# Mutating a nanobody against stage III sporulation protein D

The target was stage III sporulation protein D from Eubacteriales.

Target sequence: MERNIERILREARYVLENKCTVREGAKKFGVSKSTFHADITYKLKDVDKETYEKVQRLMDYHFSIRHLRGGEATKRKYKQSKTPV

Starting nanobody, numbered sequentially along the chain: QVQLVESGGGLVQAGGSLRLACIASGRTFSRLDMAWFRQAPGKEREFVAAIDDDGDEIYYGESVKGRFTISRDNAKNTVYLQMNRLKPEDTAVYFCAAAAEYAPDPYDPGLYDFWGQGTQVTVSS

Co-folded model of the target and the binder:
Amino acid sequence: MERNIERILREARYVLENKCTVREGAKKFGVSKSTFHADITYKLKDVDKETYEKVQRLMDYHFSIRHLRGGEATKRKYKQSKTPV
Amino acid sequence: QVQLVESGGGLVQAGGSLRLACIASGRTFSRLDMAWFRQAPGKEREFVAAIDDDGDEIYYGESVKGRFTISRDNAKNTVYLQMNRLKPEDTAVYFCAAAAEYAPDPYDPGLYDFWGQGTQVTVSS
Repeated sequence: MERNIERILREARYVLENKCTVREGAKKFGVSKSTFHADITYKLKDVDKETYEKVQRLMDYHFSIRHLRGGEATKRKYKQSKTPV
Repeated sequence: QVQLVESGGGLVQAGGSLRLACIASGRTFSRLDMAWFRQAPGKEREFVAAIDDDGDEIYYGESVKGRFTISRDNAKNTVYLQMNRLKPEDTAVYFCAAAAEYAPDPYDPGLYDFWGQGTQVTVSS
């Protein structure tokens, strides 16, 4: 449906612009994690294959660092950014 | 890192009930996708149940659907498996597992980063 395509493209753009995880994106768009995952994987593939490939590379990256993503990954990124504020 | 410790296993007669618990501990605890798997002697590890980090998405293996209930208490860093109407076929070591990243295929043990040592459940006929 046209509404689903527009949502899928907005979700994909948000993921690429923000480097977000499935958990973060699902919260932003107010959908279940399984719905968000489906939108940016096999549904997106049918809508825009080039964008799908970019999103999948990002999802593979998130998976590769998944054991660090909890508190440790967040702490490391925060400390490395040197918060001047 | 996350450490998982299961409890609540034991011997029970067929038709009985047990409640397993899995306490997650570590220096930083973030919400995790949690699952229970089981393994009987000589068999492959079998998916039992999964619950996502905030409890919105729950999945059951076909052989336990309607008899087992997974739940979580995030204030206690604990996931539970309520097992009702137990059968001898449910005899196995039950393992708690956790995934730090969203597990899109909750049935796949390869998506889980942390595992407990297991607790024995034995159902006598």

All structures and effects on binding were computed rather than measured, and may be mistaken.

## Round 1: Pro54 and Tyr104

With proline in place of Asp54 and tyrosine in place of Pro104, the nanobody came out behind in the prediction. These positions lay in the binding loops CDR2 and CDR3. Neither this variant nor the start, which remained the baseline, could be placed reliably on the target, so contacts offered no explanation.

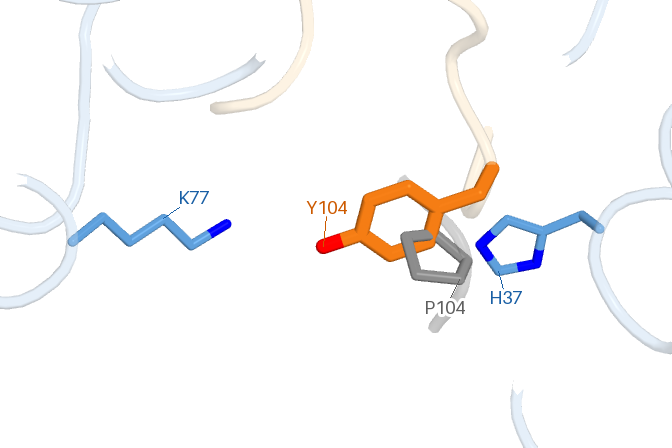
Tyrosine in place of Pro104 is shown with target His37 and Lys77 (old side chain gray, new orange, target blue). Here and below, any dashes link polar atoms that lie close in one sampled model; only those that persist from model to model count as bonds in the text.

## Round 2: Pro30 and Gly53

Proline in place of Ser30 in CDR1, with glycine in place of Asp53 in CDR2, was predicted to diminish binding. Both can alter loop flexibility, but without a dependable structure the cause stayed unknown.

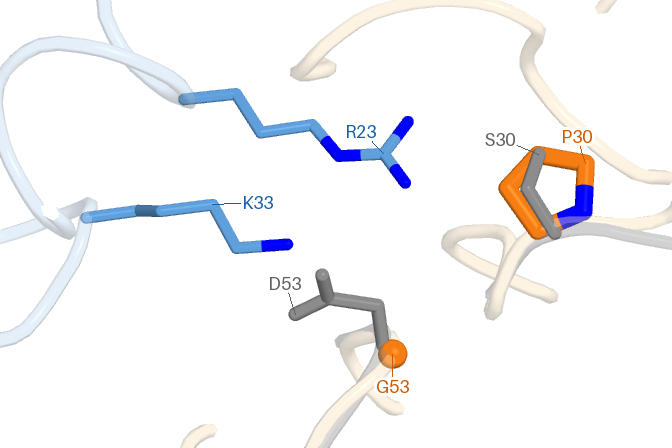
Pro30 and Gly53 appear with target Arg23 and Lys33, the old binder overlaid on the new pose.

## Round 3: Tyr32

Tyrosine in place of Leu32 left predicted binding essentially unchanged. The larger CDR1 side chain did not resolve how the nanobody docked and was not kept.

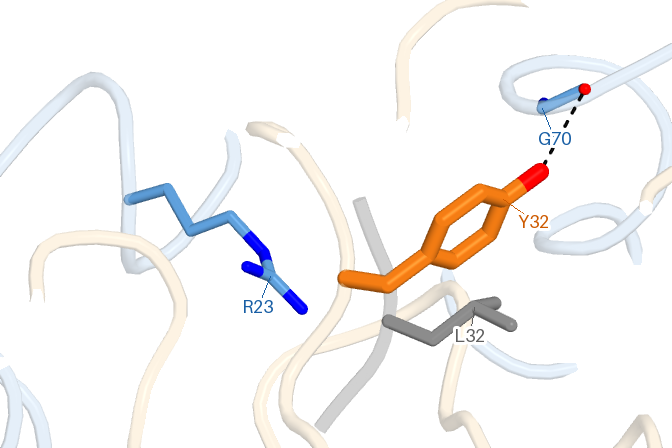
Tyrosine replaces Leu32, shown with target Arg23 and Gly70.

## Round 4: His101 and Ser104

Histidine in place of Glu101 and serine in place of Pro104 were predicted to stabilize the complex, and both CDR3 mutations entered the baseline. A well-defined binding mode emerged. His101 lay against target Phe63 and Arg66 and made a backbone hydrogen bond to target Arg23, while Ser104 rested on target His37. A ring may have suited this surface better than a carboxylate, and removing proline may have freed the loop, but neither mutation was tested alone.

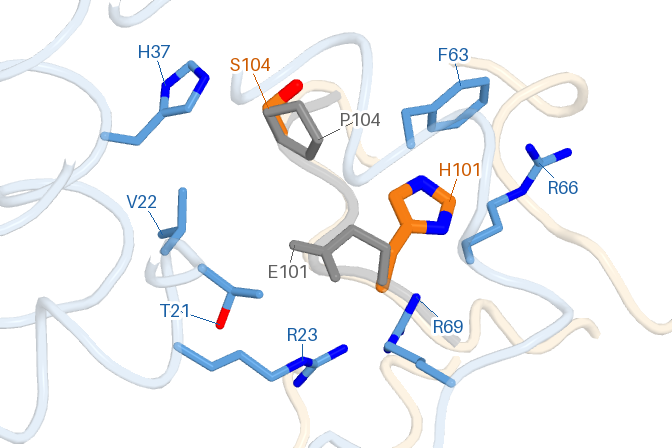
The new His101 and Ser104 appear with target Arg23, His37, Phe63 and Arg66.

## Round 5: Tyr53

Tyrosine in place of Asp53 came out far behind in the prediction. The aspartate had formed salt bridges with target Arg23 and Lys33. A bulky, neutral ring could replace neither, which probably explained why the variant no longer docked reliably.

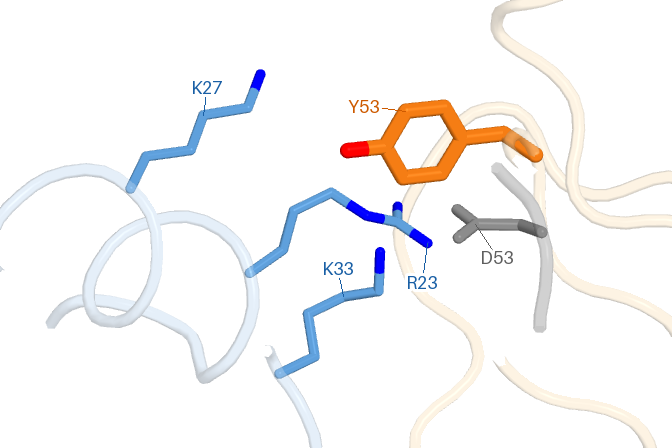
Tyrosine replaces Asp53, shown with target Arg23, Lys27 and Lys33.

## Round 6: His31 and Phe111

Together, histidine in place of Arg31 and phenylalanine in place of Leu111 were predicted to destabilize the complex. Arg31 in CDR1 had hydrogen-bonded through its backbone to target Arg23, and Leu111 in CDR3 had leaned on target Phe63. The variant's placement was uncertain, and neither mutation could be singled out.

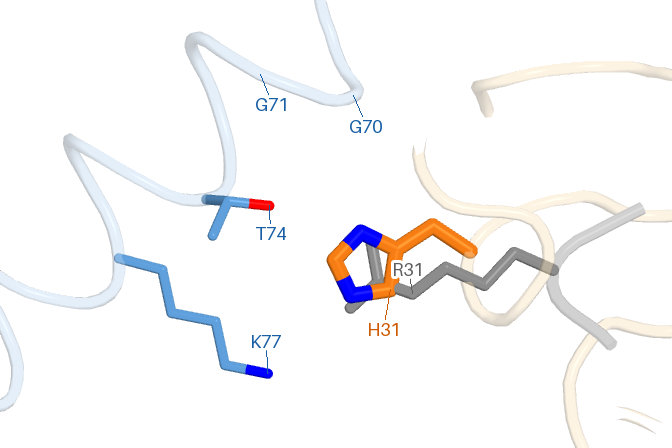
Histidine replaces Arg31, shown with target Gly70, Gly71, Thr74 and Lys77.

## Round 7: Tyr101

With tyrosine in place of His101, the design came out behind in the prediction. The nanobody shifted, and position 101 lost its backbone bond to target Arg23. Tyrosine still met target Phe63 and Arg66, added Thr21 and His62, and hydrogen-bonded to the target's Val22 backbone. Binder Glu57 also gained a hydrogen bond to target Ser32. These additions apparently did not make up for the altered fit.

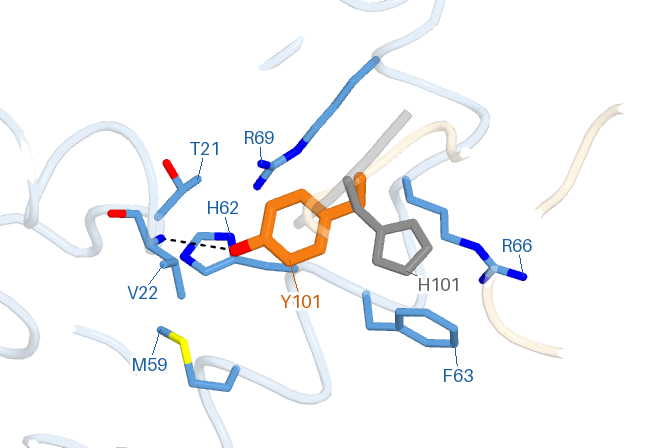
Tyrosine replaces His101, shown with target Thr21, Val22, His62, Phe63 and Arg66.

## Round 8: His59 and Asp102

Histidine in place of Tyr59, paired with aspartate in place of Tyr102, was predicted to diminish binding sharply. Tyr59 in CDR2 had only grazed target Ser34, whereas Tyr102 in CDR3 had nestled against target Val22, Lys33 and His37. No clear binding mode survived. Losing the latter ring seemed the likelier cause, though it was not isolated.

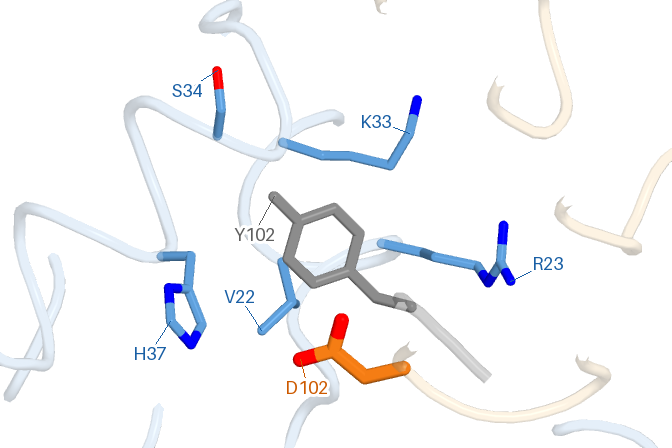
The Asp102 variant, overlaid on the earlier pose, appears with target Val22, Lys33 and His37.

## Round 9: Ile99

Isoleucine in place of Ala99 came out far ahead in the prediction and joined the baseline. This CDR3 alanine had merely brushed target Arg23. Isoleucine reached target Phe63 and Arg66, plausibly burying its branched hydrocarbon against the ring and the arginine's aliphatic stem. Binder Glu57 also gained a hydrogen bond to target Ser32.

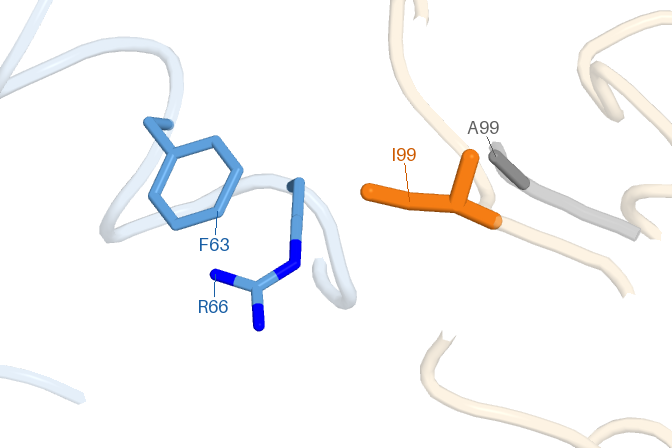
Isoleucine replaces Ala99, shown with target Phe63 and Arg66.

## Round 10: Val99

Valine in place of Ile99 was predicted to destabilize the complex. One carbon smaller, it lost target Phe63 and scarcely reached Arg66, suggesting that length mattered as well as hydrophobicity. Binder Glu57 traded its bond to target Ser32 for contact with Lys33.

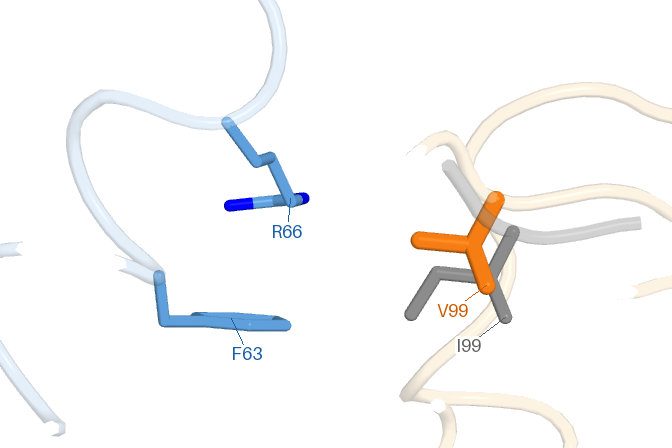
Valine replaces Ile99, shown with target Phe63 and Arg66.

## Round 11: Phe102

Binding was predicted to diminish with phenylalanine in place of Tyr102. The ring still met target Val22, Lys33 and His37, but binder Glu57 again exchanged its bond to target Ser32 for contact with Lys33. The tyrosine hydroxyl thus seemed useful, perhaps indirectly.

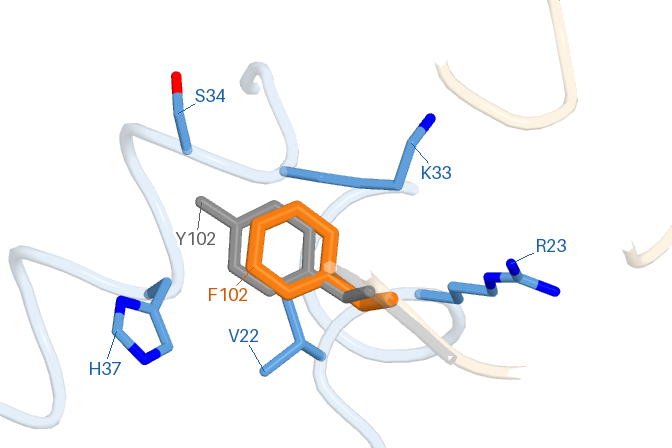
Phenylalanine replaces Tyr102, shown with target Val22, Lys33 and His37.

## Round 12: His102 and Ile104

Histidine in place of Tyr102 and isoleucine in place of Ser104 put the design far behind in the prediction. Both old residues had rested on target His37, and the variant had no dependable placement. A smaller, more polar ring beside a bulkier neighbor may have fitted that patch poorly.

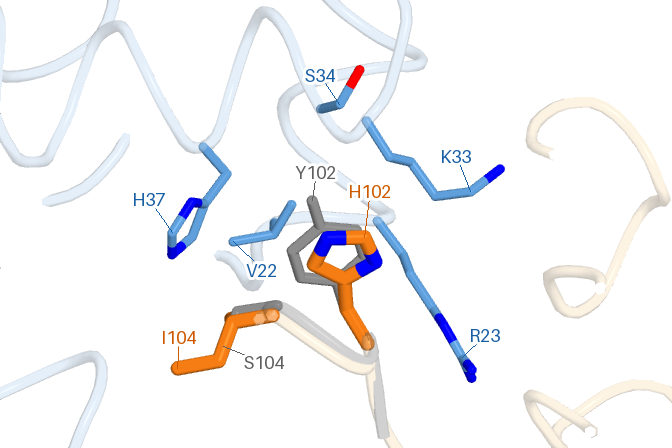
The His102 and Ile104 variant, overlaid on the earlier pose, appears with target Val22, Lys33 and His37.

## Round 13: Thr31 and Ser56

Threonine in place of Arg31, with serine in place of Asp56, came out about level in the prediction, so the baseline stood. Position 31 kept its bond to target Arg23, as expected of a backbone contact. Ser56 in CDR2 skimmed target Lys33, where aspartate had lacked a steady partner. Binder His101 gained a hydrogen bond to target Arg69, while binder Glu57 lost its bond to target Ser32.

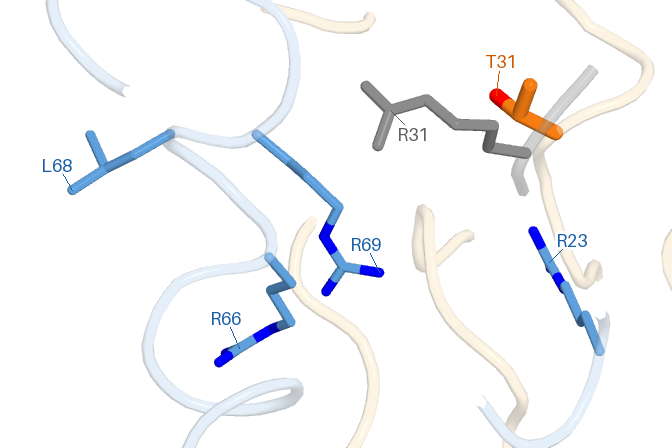
Threonine replaces Arg31, shown with target Arg23, Arg66 and Arg69.

## Round 14: Lys31 and Gly32

Lysine in place of Arg31 and glycine in place of Leu32 were predicted to destabilize the complex severely. Docking became uncertain, although lysine preserved the charge and Leu32 had hardly contacted target Arg23. Glycine may have loosened the CDR1 backbone that bonded to that arginine, but the two effects were not separated.

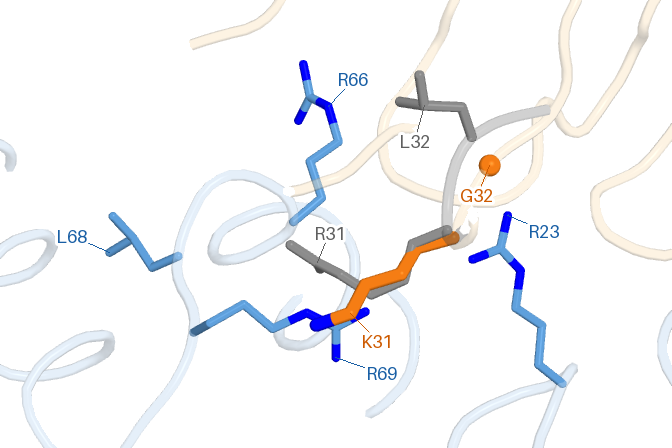
The Lys31 and Gly32 variant, overlaid on the earlier pose, appears with target Arg23, Arg66 and Arg69.

## Round 15: Val99 and Lys113

With valine in place of Ile99 and lysine in place of Asp113, the nanobody came out far behind in the prediction. Asp113 in CDR3 had formed a salt bridge with target Arg66 and contacted His67, whereas the variant could not be positioned reliably. Valine alone had already been unfavorable, and a positive charge facing the arginine probably deepened the loss.

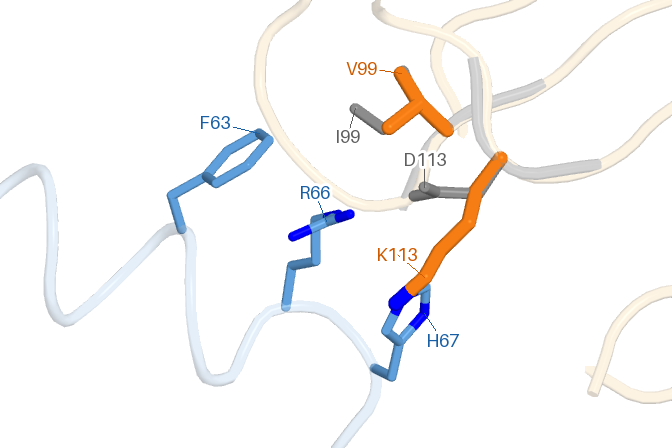
The Val99 and Lys113 variant, overlaid on the earlier pose, appears with target Phe63, Arg66 and His67.

## Round 16: Glu31 and Met111

Glutamate in place of Arg31 and methionine in place of Leu111 were predicted to boost binding, and both were carried forward. The backbone bond to target Arg23 persisted. Methionine lightly touched target Phe63, while leucine by then had no steady contact. An acid may have complemented the target's basic surface, but these small contact changes did not explain the gain or assign it to either mutation.

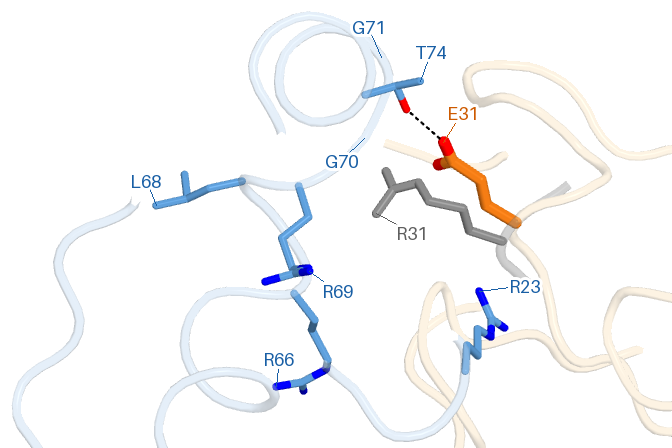
Glutamate replaces Arg31, shown with target Arg23, Arg66 and Arg69.

## Round 17: Trp101 and Phe102

Tryptophan in place of His101, with phenylalanine in place of Tyr102, was predicted to diminish binding greatly. Both positions kept their contacts, and tryptophan added target Thr21 and Arg69, though binder Glu57 lost its bond to target Ser32. Phenylalanine alone had cost less in an earlier baseline, hinting that the large indole was a further burden.

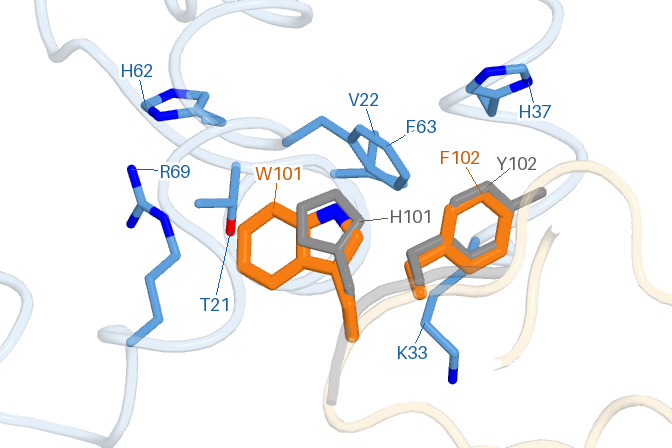
The new Trp101 and Phe102 appear with target Thr21, Val22, His37, Phe63 and Arg69.

## Round 18: His56

Histidine in place of Asp56 made no appreciable difference to predicted binding and was not kept. A glancing contact with target Lys33 disappeared, as did binder Glu57's bond to target Ser32, suggesting that neither was essential.

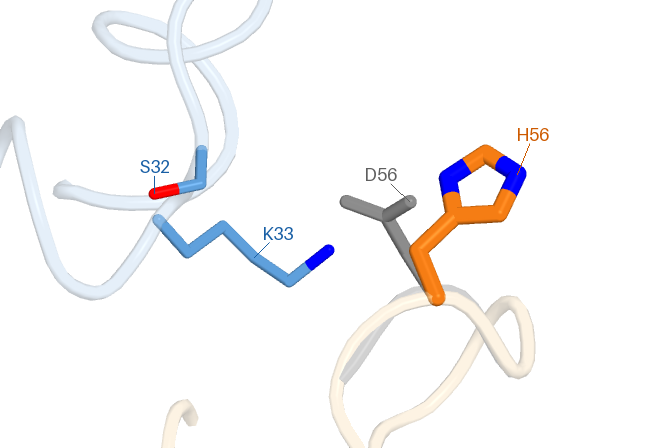
Histidine replaces Asp56, shown with target Ser32 and Lys33.

## The final design and what the target favored

The best design, from round 16, carried the new residues Glu31, Ile99, His101, Ser104 and Met111, and came out far ahead of the start in the prediction.

Final sequence: QVQLVESGGGLVQAGGSLRLACIASGRTFSELDMAWFRQAPGKEREFVAAIDDDGDEIYYGESVKGRFTISRDNAKNTVYLQMNRLKPEDTAVYFCAAIAHYASDPYDPGMYDFWGQGTQVTVSS

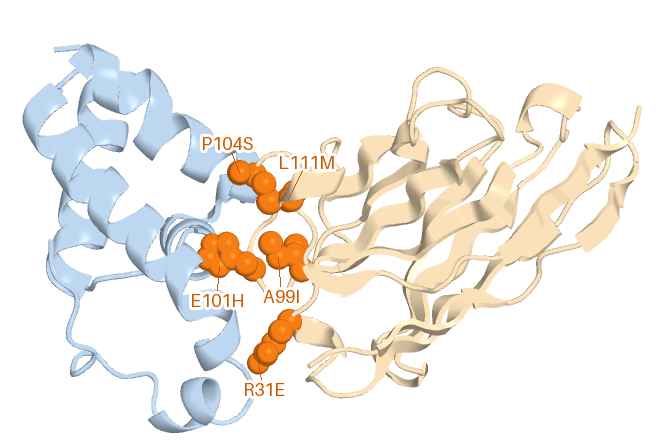
The final complex shows the target in pale blue, the binder in pale orange and the mutated side chains as orange spheres.

The predictions favored acids facing the target's basic residues. Binder Asp33 and Asp53 paired with target Arg23, binder Asp52, Asp53 and Asp54 with target Lys33, and binder Asp113 with target Arg66. Hydrogen bonds linked binder Glu57 to target Ser32 through Ser34, and the binder's position 31 backbone to target Arg23.

They also favored closely sized CDR3 side chains: isoleucine at 99 and histidine at 101 against target Phe63 and Arg66, tyrosine at 102 across target Val22, Lys33 and His37, and a small serine at 104 beside that histidine.

They disfavored shortening binder position 99, enlarging the ring at 101, or replacing Tyr102 or Asp53. Lysine at 113 and glycine at 32 also looked risky, though each was tested only in a pair. Extra contacts alone did not ensure stronger predicted binding.